# A minibinder for XisI

The target is the XisI protein from Cuspidothrix issatschenkoi.

Target sequence: MDRIETYRNMIRNALKSYLDISYANANIRNRAAFDSESDQYLIISEGWAEKKHLHSCLIHIEIINGKVWIQCDNTEYGVANELMQSGIPKEDIVLGFHEPNVRQYTGFAVA

Starting binder: SKVEELKEILEKLTAEARESFKNGQPDYQILNEFRYIYENLEEDGDEDEATKELREYARDFLEELRRRIKELKEKANQ

Structure prediction before any mutation:
């Protein structure tokens, strides 16, 4: 299995754990949208708290030029650390939610 | 300098976070923007006082962010 397909599997496995999260007092579910043709990996939180529709992106990851870009991370503990622990090297992870000039201060890849 | 640039970045993130609390809509995205800068700061026995103060500030504010966001999320789930 090549490096990129290995990363695809690691991303999918890491994100699937967020599908089991339950929200008390609300009918909210996390839903996955994984597309390996475009290398887009999303977890969406959607549901209702009484009469209020709740809809937000929990996680958005994509693969660009052989690196794993985290574009959105609304998780309590941070998904980048989870991806590193799964075996994705820190130099192959880009915190895309930071401005480019900030990325040099995180220890992750700049691009 | 690195310390001066980091201070400016962290102050900007702090201001954004405090504004989100004022508007009642903080989320873990802002926590994670702050977290990875803080986690890359290293304690060093030779660091000057300004660097030490910056790291302590970042630690304390990160804990404040985490606590307040968790409280808001738990209230929304009640």
């Amino acid at each position: 299995m090549d490096r990129i397909e290995t990363y695809r599997n690691m991303i999918r496995n890491a994100l699937k754990s967020y599908l089991d999260i339950s929200y008390a007092n609300a009918n909210i579910r996390n839903r996955a949208a994984f597309d390996s043709e475009s290398d887009q990996y999303l977890i969406i939180s959607e549901g209702w708290a009484e009469k209020k529709h709740l809809h937000s992106c929990l996680i958005h990851i994509e693969i660009i030029n052989g690196k794993v870009w985290i574009q959105c991370d609304n998780t309590e503990y941070g998904v980048a650390n989870e991806l590193m622990q799964s075996g994705i090297p820190k130099e192959d992870i880009v915190l895309g939610f930071h401005e480019p000039n900030v990325r040099q201060y995180t220890g992750f890849a700049v691009a | 300098s690195k310390v001066e640039e980091l201070k400016e970045i962290l102050e900007k993130l702090t201001a954004e976070a405090r504004e989100s609390f004022k508007n009642g809509q903080p989320d873990y995205q802002i926590l994670n923007e702050f977290r990875y800068i803080y986690e890359n700061l290293e304690e060093d026995g030779d660091e000057d006082e300004a660097t030490k103060e910056l790291r302590e500030y970042a630690r304390d504010f990160l804990e404040e962010l985490r606590r307040r966001i968790k409280e808001l999320k738990e209230k929304a789930n009640q």

Every structure and outcome here is a computed prediction, not a laboratory measurement.

## Binder helix 2

Q: Binder Y28 lies against target N74, T75 and E76, while binder E39 hydrogen-bonds to target N81. What does Y28->K/E39->V do?

A: The mutant is predicted to bind much more weakly. K28 stays beside the same loop, but V39 has no lasting contact, and binder K70 loses its salt bridge to target E76. Losing the aromatic ring, the polar bonds or both could be responsible.

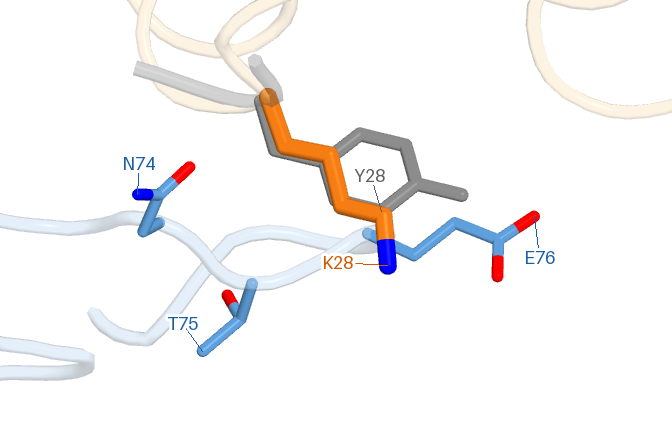
Y28->K beside target N74, T75 and E76, with the old side chain gray, the new one orange and target residues blue. Here and below, any dashes link polar atoms that lie close in one sampled model; only those that persist from model to model count as bonds in the text.

Q: Binder E33 touches target F97 and H98. Binder Y36 contacts target A80, L95, F97, T106 and F108, hydrogen-bonding to the A80 backbone. How does E33->T/Y36->W fare?

A: Predicted affinity rises, and this becomes the best design so far. T33 hydrogen-bonds to target H98. W36 meets target G78, A80, L95 and F108 and hydrogen-bonds to N81. Tryptophan's larger ring may suit this mostly nonpolar patch, although the replacements' effects cannot be separated.

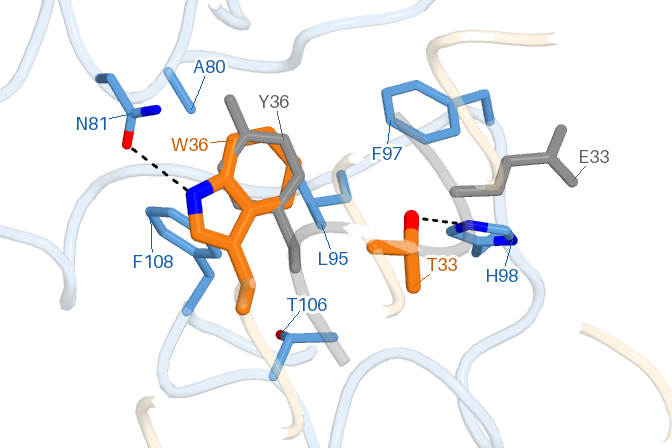
E33->T/Y36->W with target A80, N81, L95, F97, H98 and F108.

## Around target E76

Q: In binder helix 3, I69 grazes target E76 and A76 grazes target N25. What follows from I69->E/A76->E?

A: Predicted binding is about the same, and the pair is not kept. E69 brings a like charge near target E76, while the binder's new E76 finds no steady partner. These positions seem too peripheral to matter much.

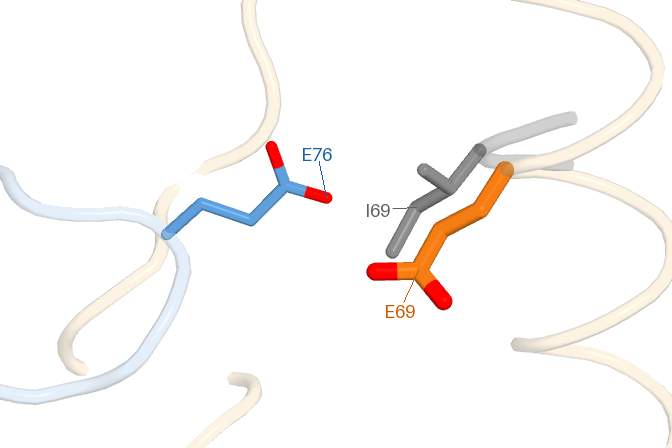
I69->E near target E76.

Q: In helix 2, binder R35 only brushes target E76, and binder I37 rests against target Y105 and T106. What about R35->M/I37->E?

A: This pair is predicted to weaken binding greatly. The binder can no longer be placed with confidence, so its contacts are unknown. Putting a charge where isoleucine covered a tyrosine is a plausible cause, but R35->M may contribute.

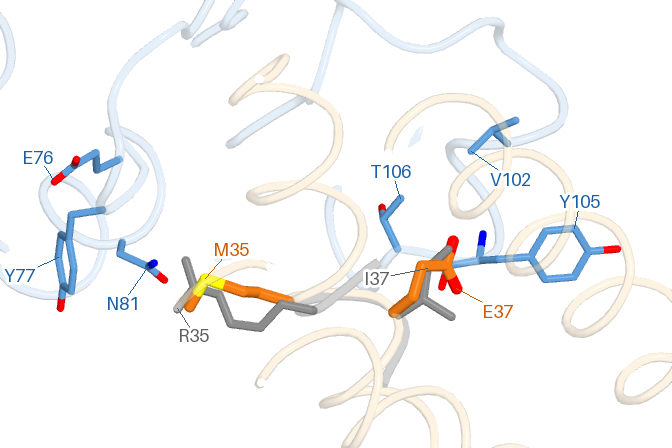
R35->M/I37->E with target E76, Y77, Y105 and T106.

Q: Binder Y28 covers target N74, T75 and E76, whereas D48, in a binder loop, has no regular target contact. What happens with Y28->W/D48->S?

A: The mutant is predicted to bind more tightly and is now the best design so far, carrying T33 and W36 too. W28 covers the same residues, and S48 remains out of contact. A broader ring against the target loop is the likelier explanation, though neither replacement is tested alone.

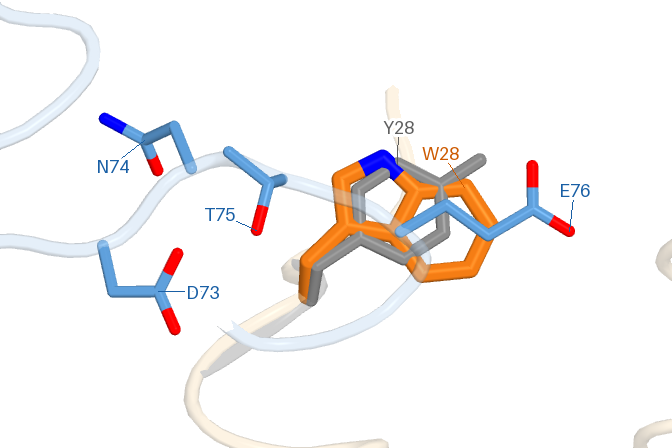
Y28->W beside target N74, T75 and E76.

Q: Binder N32 hydrogen-bonds to the backbone of target T75 and E76, and binder K73 forms a salt bridge with that E76. What is the effect of N32->L/K73->N?

A: Predicted affinity falls. L32 touches target G78 instead, N73 loses the salt bridge, and binder W36 slips away from G78. Leucine's side chain cannot hydrogen-bond, so it probably leaves the target backbone unsatisfied; the lost charge pair may add to the cost.

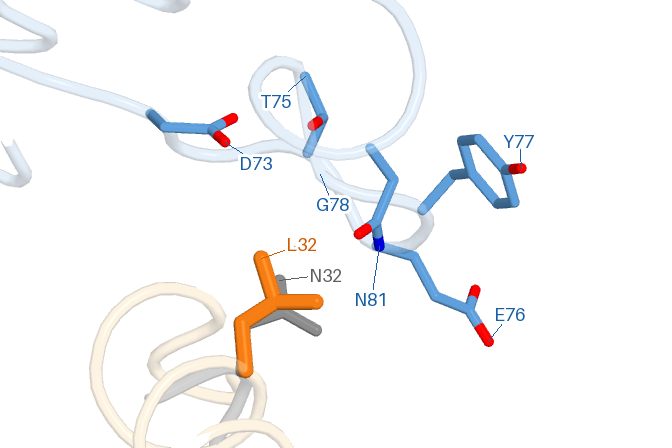
N32->L with target T75, E76 and G78.

## Near target D73 and F97

Q: Binder K2 hydrogen-bonds to target Q104 and, through its backbone, Y105. Binder Q29 hydrogen-bonds to the target D73 backbone and touches D73 and F97. How does K2->R/Q29->N compare?

A: It is predicted to be harmful. R2 only skims its former partners. N29 keeps the hydrogen bond but packs less against target D73, while binder W28 loses target N74 and binder N32 loses its bond to target T75. The shorter side chain at 29 may unsettle its neighbors.

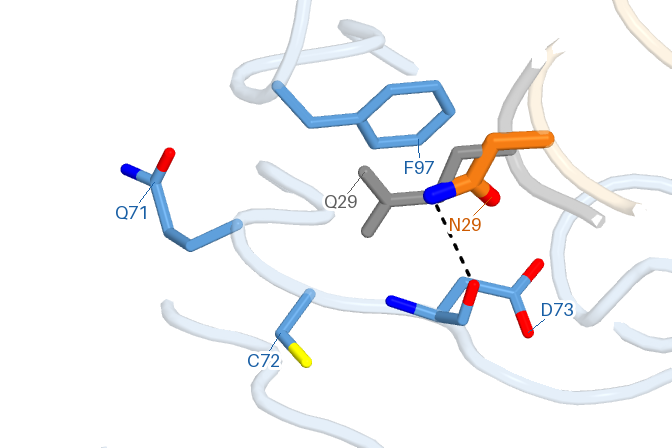
Q29->N with target D73 and F97.

Q: Binder W28 lies along target N74, T75 and E76, and binder T33 hydrogen-bonds to target H98. What does W28->K/T33->H bring?

A: Predicted affinity falls sharply. K28 remains by the loop and H33 touches target F97 and H98. Binder K12 gains a salt bridge to target E99, but binder K2 and E5 lose their bonds to target Q104. Both mutants containing K28 fare badly, suggesting that this position favors a ring, though each includes another replacement.

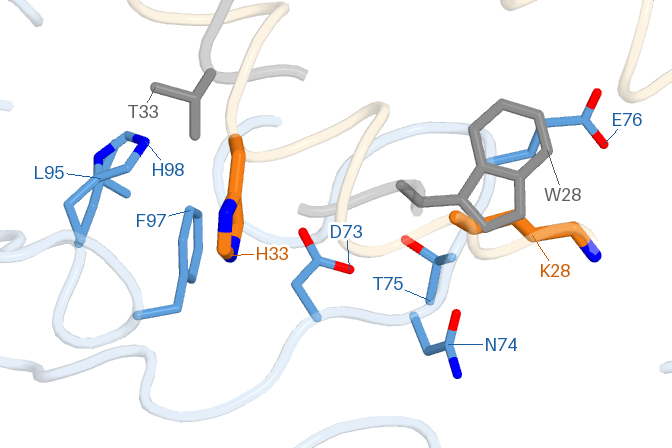
W28->K/T33->H with target N74, T75, E76, F97 and H98.

Q: Binder Q29 reaches target D73 and F97, while binder R66 makes no lasting target contact. Does Q29->E/R66->E change anything?

A: The pair is predicted to be harmless but no improvement, so it is not kept. E29 reproduces glutamine's contacts, including the backbone hydrogen bond, and E66 stays out of contact. Length and polarity seem to matter more at 29 than charge.

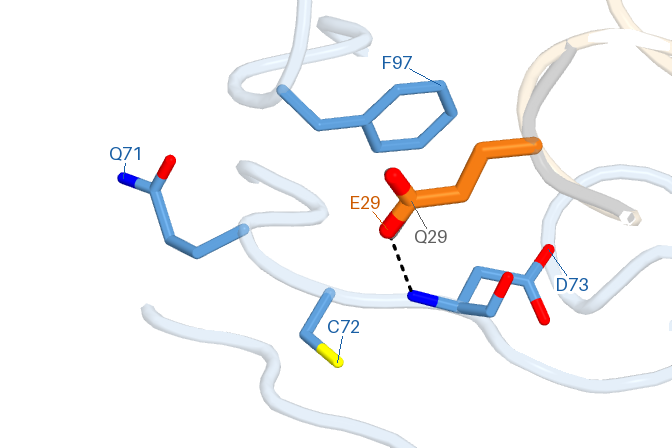
Q29->E beside target D73 and F97.

Q: Binder Q29 bonds to the target D73 backbone, and binder K73 pairs with target E76. What about Q29->E/K73->R?

A: Predicted affinity hardly moves, and the best design so far stands. E29 again mimics glutamine, and R73 preserves the salt bridge, so either positive side chain appears to serve.

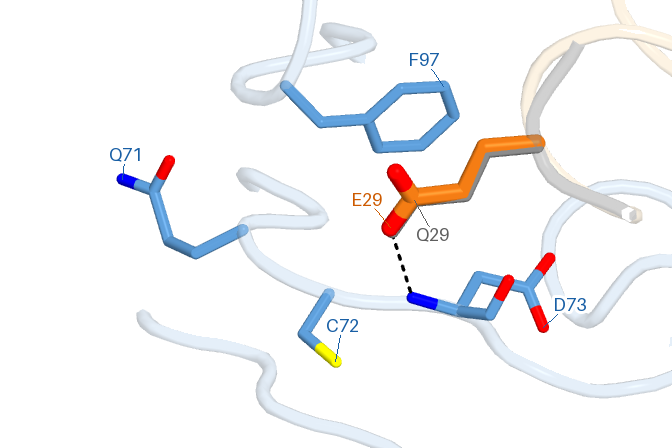
Q29->E with target Q71, C72, D73 and F97.

## Binder helices 1 and 2

Q: Binder E5 hydrogen-bonds to target N101, Q104 and Y105. Binder W36 sits against target G78, A80, N81, L95 and F108. How does E5->R/W36->M fare?

A: The mutant is predicted to bind more weakly. R5 bonds only to target Y105, binder K2 loses its hydrogen bonds, and M36 touches only target F108. Slender methionine probably cannot fill the space that tryptophan occupies, although both replacements shed contacts.

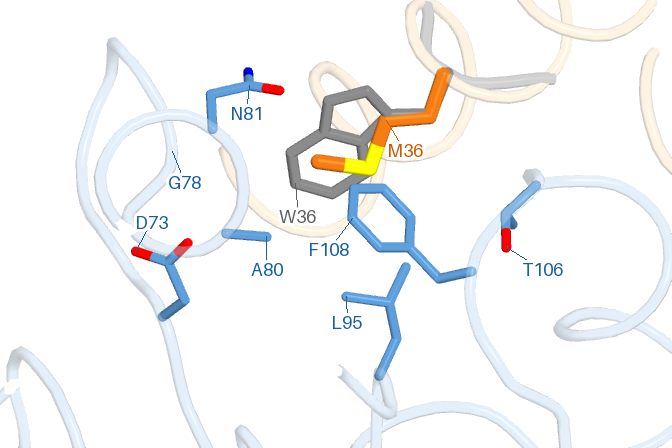
W36->M with target G78, A80, N81, L95 and F108.

Q: Binder E5 bonds to target N101, Q104 and Y105, and binder I9 nestles against target V102 and Y105. What results from E5->K/I9->V?

A: Predicted binding is essentially unchanged, and neither replacement is kept. V9 retains isoleucine's contacts, while K5 scarcely reaches target Y105 and binder K2 again loses its hydrogen bonds. The polar contacts of K2 and E5 thus look dispensable, which points to W36->M as the main cost in the previous mutant.

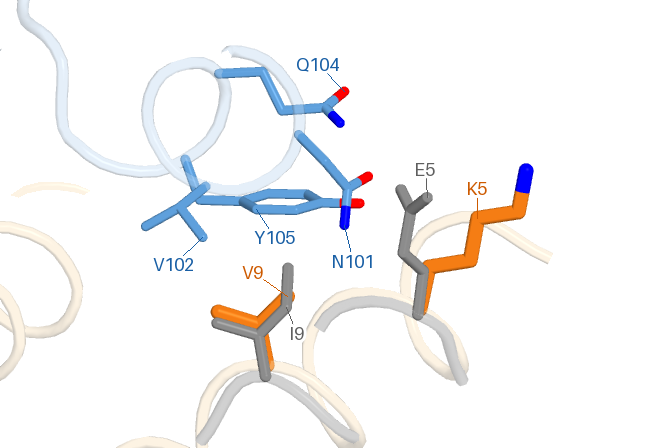
E5->K/I9->V with target N101, V102, Q104 and Y105.

Q: Binder N32 bonds to the backbone of target T75 and E76, and binder I37 leans on target Y105 and T106. What does N32->V/I37->P do?

A: Predicted affinity drops steeply, and no reliable bound arrangement emerges. Valine cannot make asparagine's hydrogen bonds, and proline tends to break helices, so either could disrupt the contact made by helix 2.

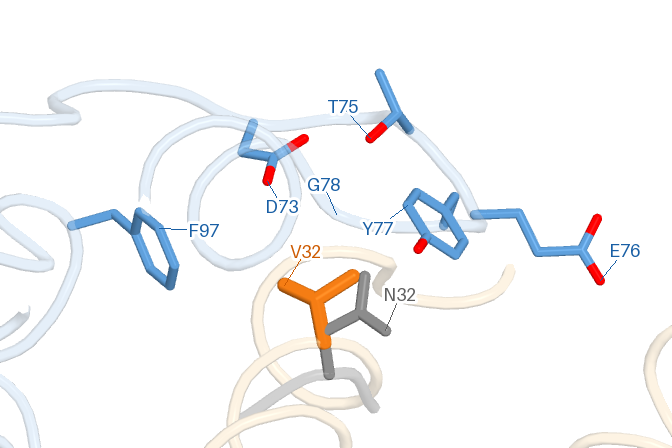
N32->V with target D73, T75, E76 and G78.

Q: Binder Q29 bonds to the target D73 backbone. Binder N40 bonds to the target Y105 backbone and touches Y105, T106 and G107. How does Q29->I/N40->A compare?

A: It is predicted to weaken binding. I29 keeps only the contact with target F97, and A40 hardly reaches its former partners. Each replacement removes a hydrogen bond to the target backbone, so both may contribute.

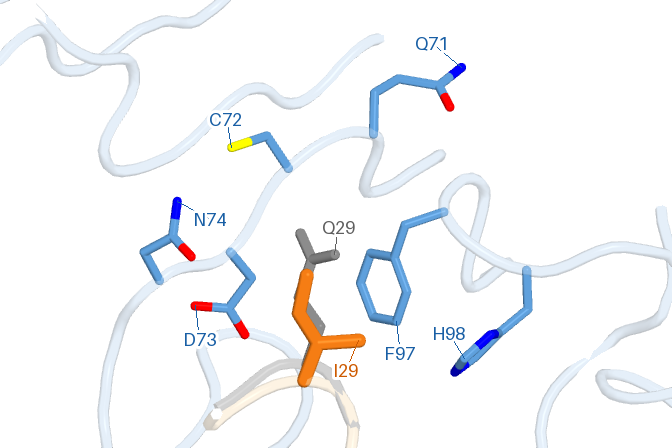
Q29->I with target D73 and F97.

Q: Binder I9 contacts target V102 and Y105, while binder Q29 contacts target D73 and F97. What follows from I9->Q/Q29->M?

A: The mutant is predicted to bind far more weakly. Q9 hydrogen-bonds to target E99 and N101 but leaves Y105, and binder E5 also loses its packing there. M29 touches target C72, D73 and F97 without the backbone bond. The new polar contacts apparently cannot make up for these losses.

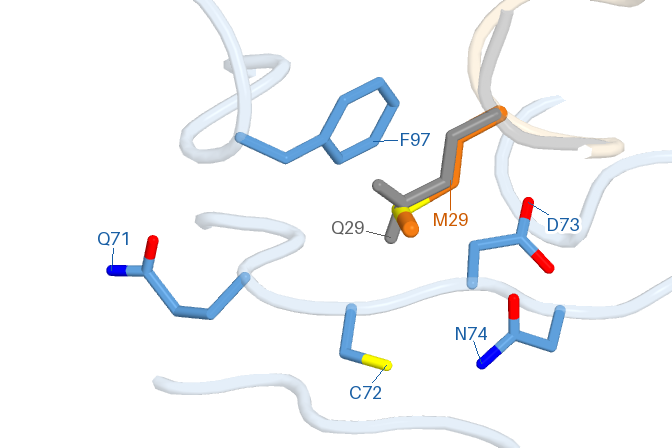
Q29->M with target C72, D73 and F97.

Q: Binder K2 hydrogen-bonds to target Q104 and Y105, and binder N32 to the backbone of target T75 and E76. What is the effect of K2->F/N32->L?

A: Predicted affinity declines. F2 rests on target Y105, while L32 again takes over the target G78 contact from binder W36. Since both mutants containing L32 lose ground and the K2 bonds seem expendable, position 32 is the likelier cause.

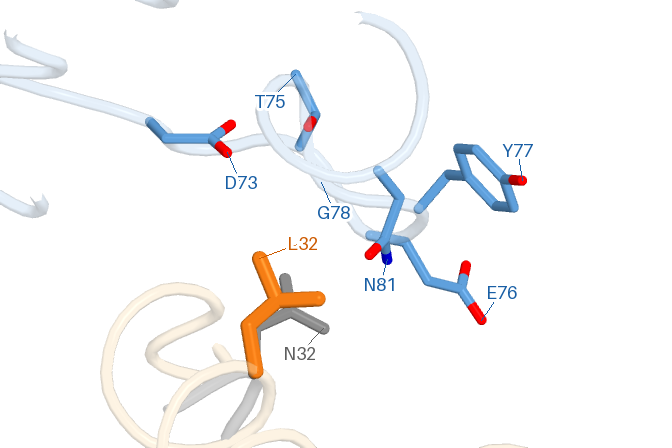
N32->L beside target T75, E76 and G78.

## The whole interface

The best design overall carries Y28->W/E33->T/Y36->W/D48->S. It has a confidently modelled interface and is predicted to bind much more tightly than the starting binder.

Final binder: SKVEELKEILEKLTAEARESFKNGQPDWQILNTFRWIYENLEEDGDESEATKELREYARDFLEELRRRIKELKEKANQ

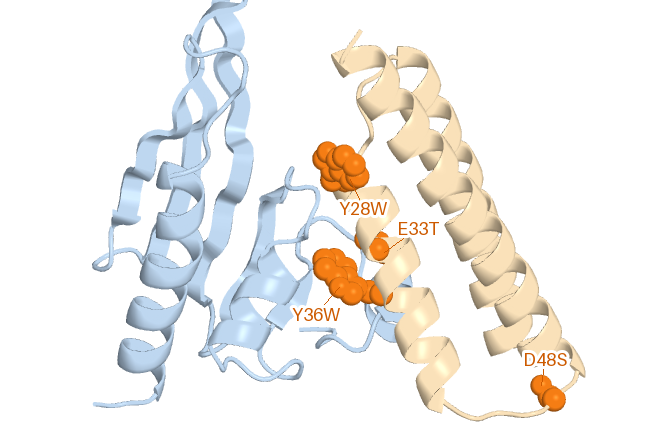
The final complex, with the target pale blue, the binder pale orange and side chains that differ from the start as orange spheres.

The predictions favor an interface carried by binder helix 2, though paired replacements make each position's role an inference. Large rings suit it: W28 along target N74, T75 and E76, and W36 against target A80, L95 and F108. Polar side chains are favored for bonding to the target backbone, with glutamine or glutamate at 29 and asparagine at 32 and 40, while T33 partners target H98.

Around target Y105, the predictions favor nonpolar binder residues: isoleucine or valine at 9 and isoleucine at 37. Lysine or arginine at binder position 73 can pair with target E76. Choices to avoid, judging by the mutants predicted to bind more weakly, are lysine at 28, shorter or nonpolar residues at 29, nonpolar residues at 32, methionine at 36, glutamine at 9, glutamate or proline at 37, and alanine at 40.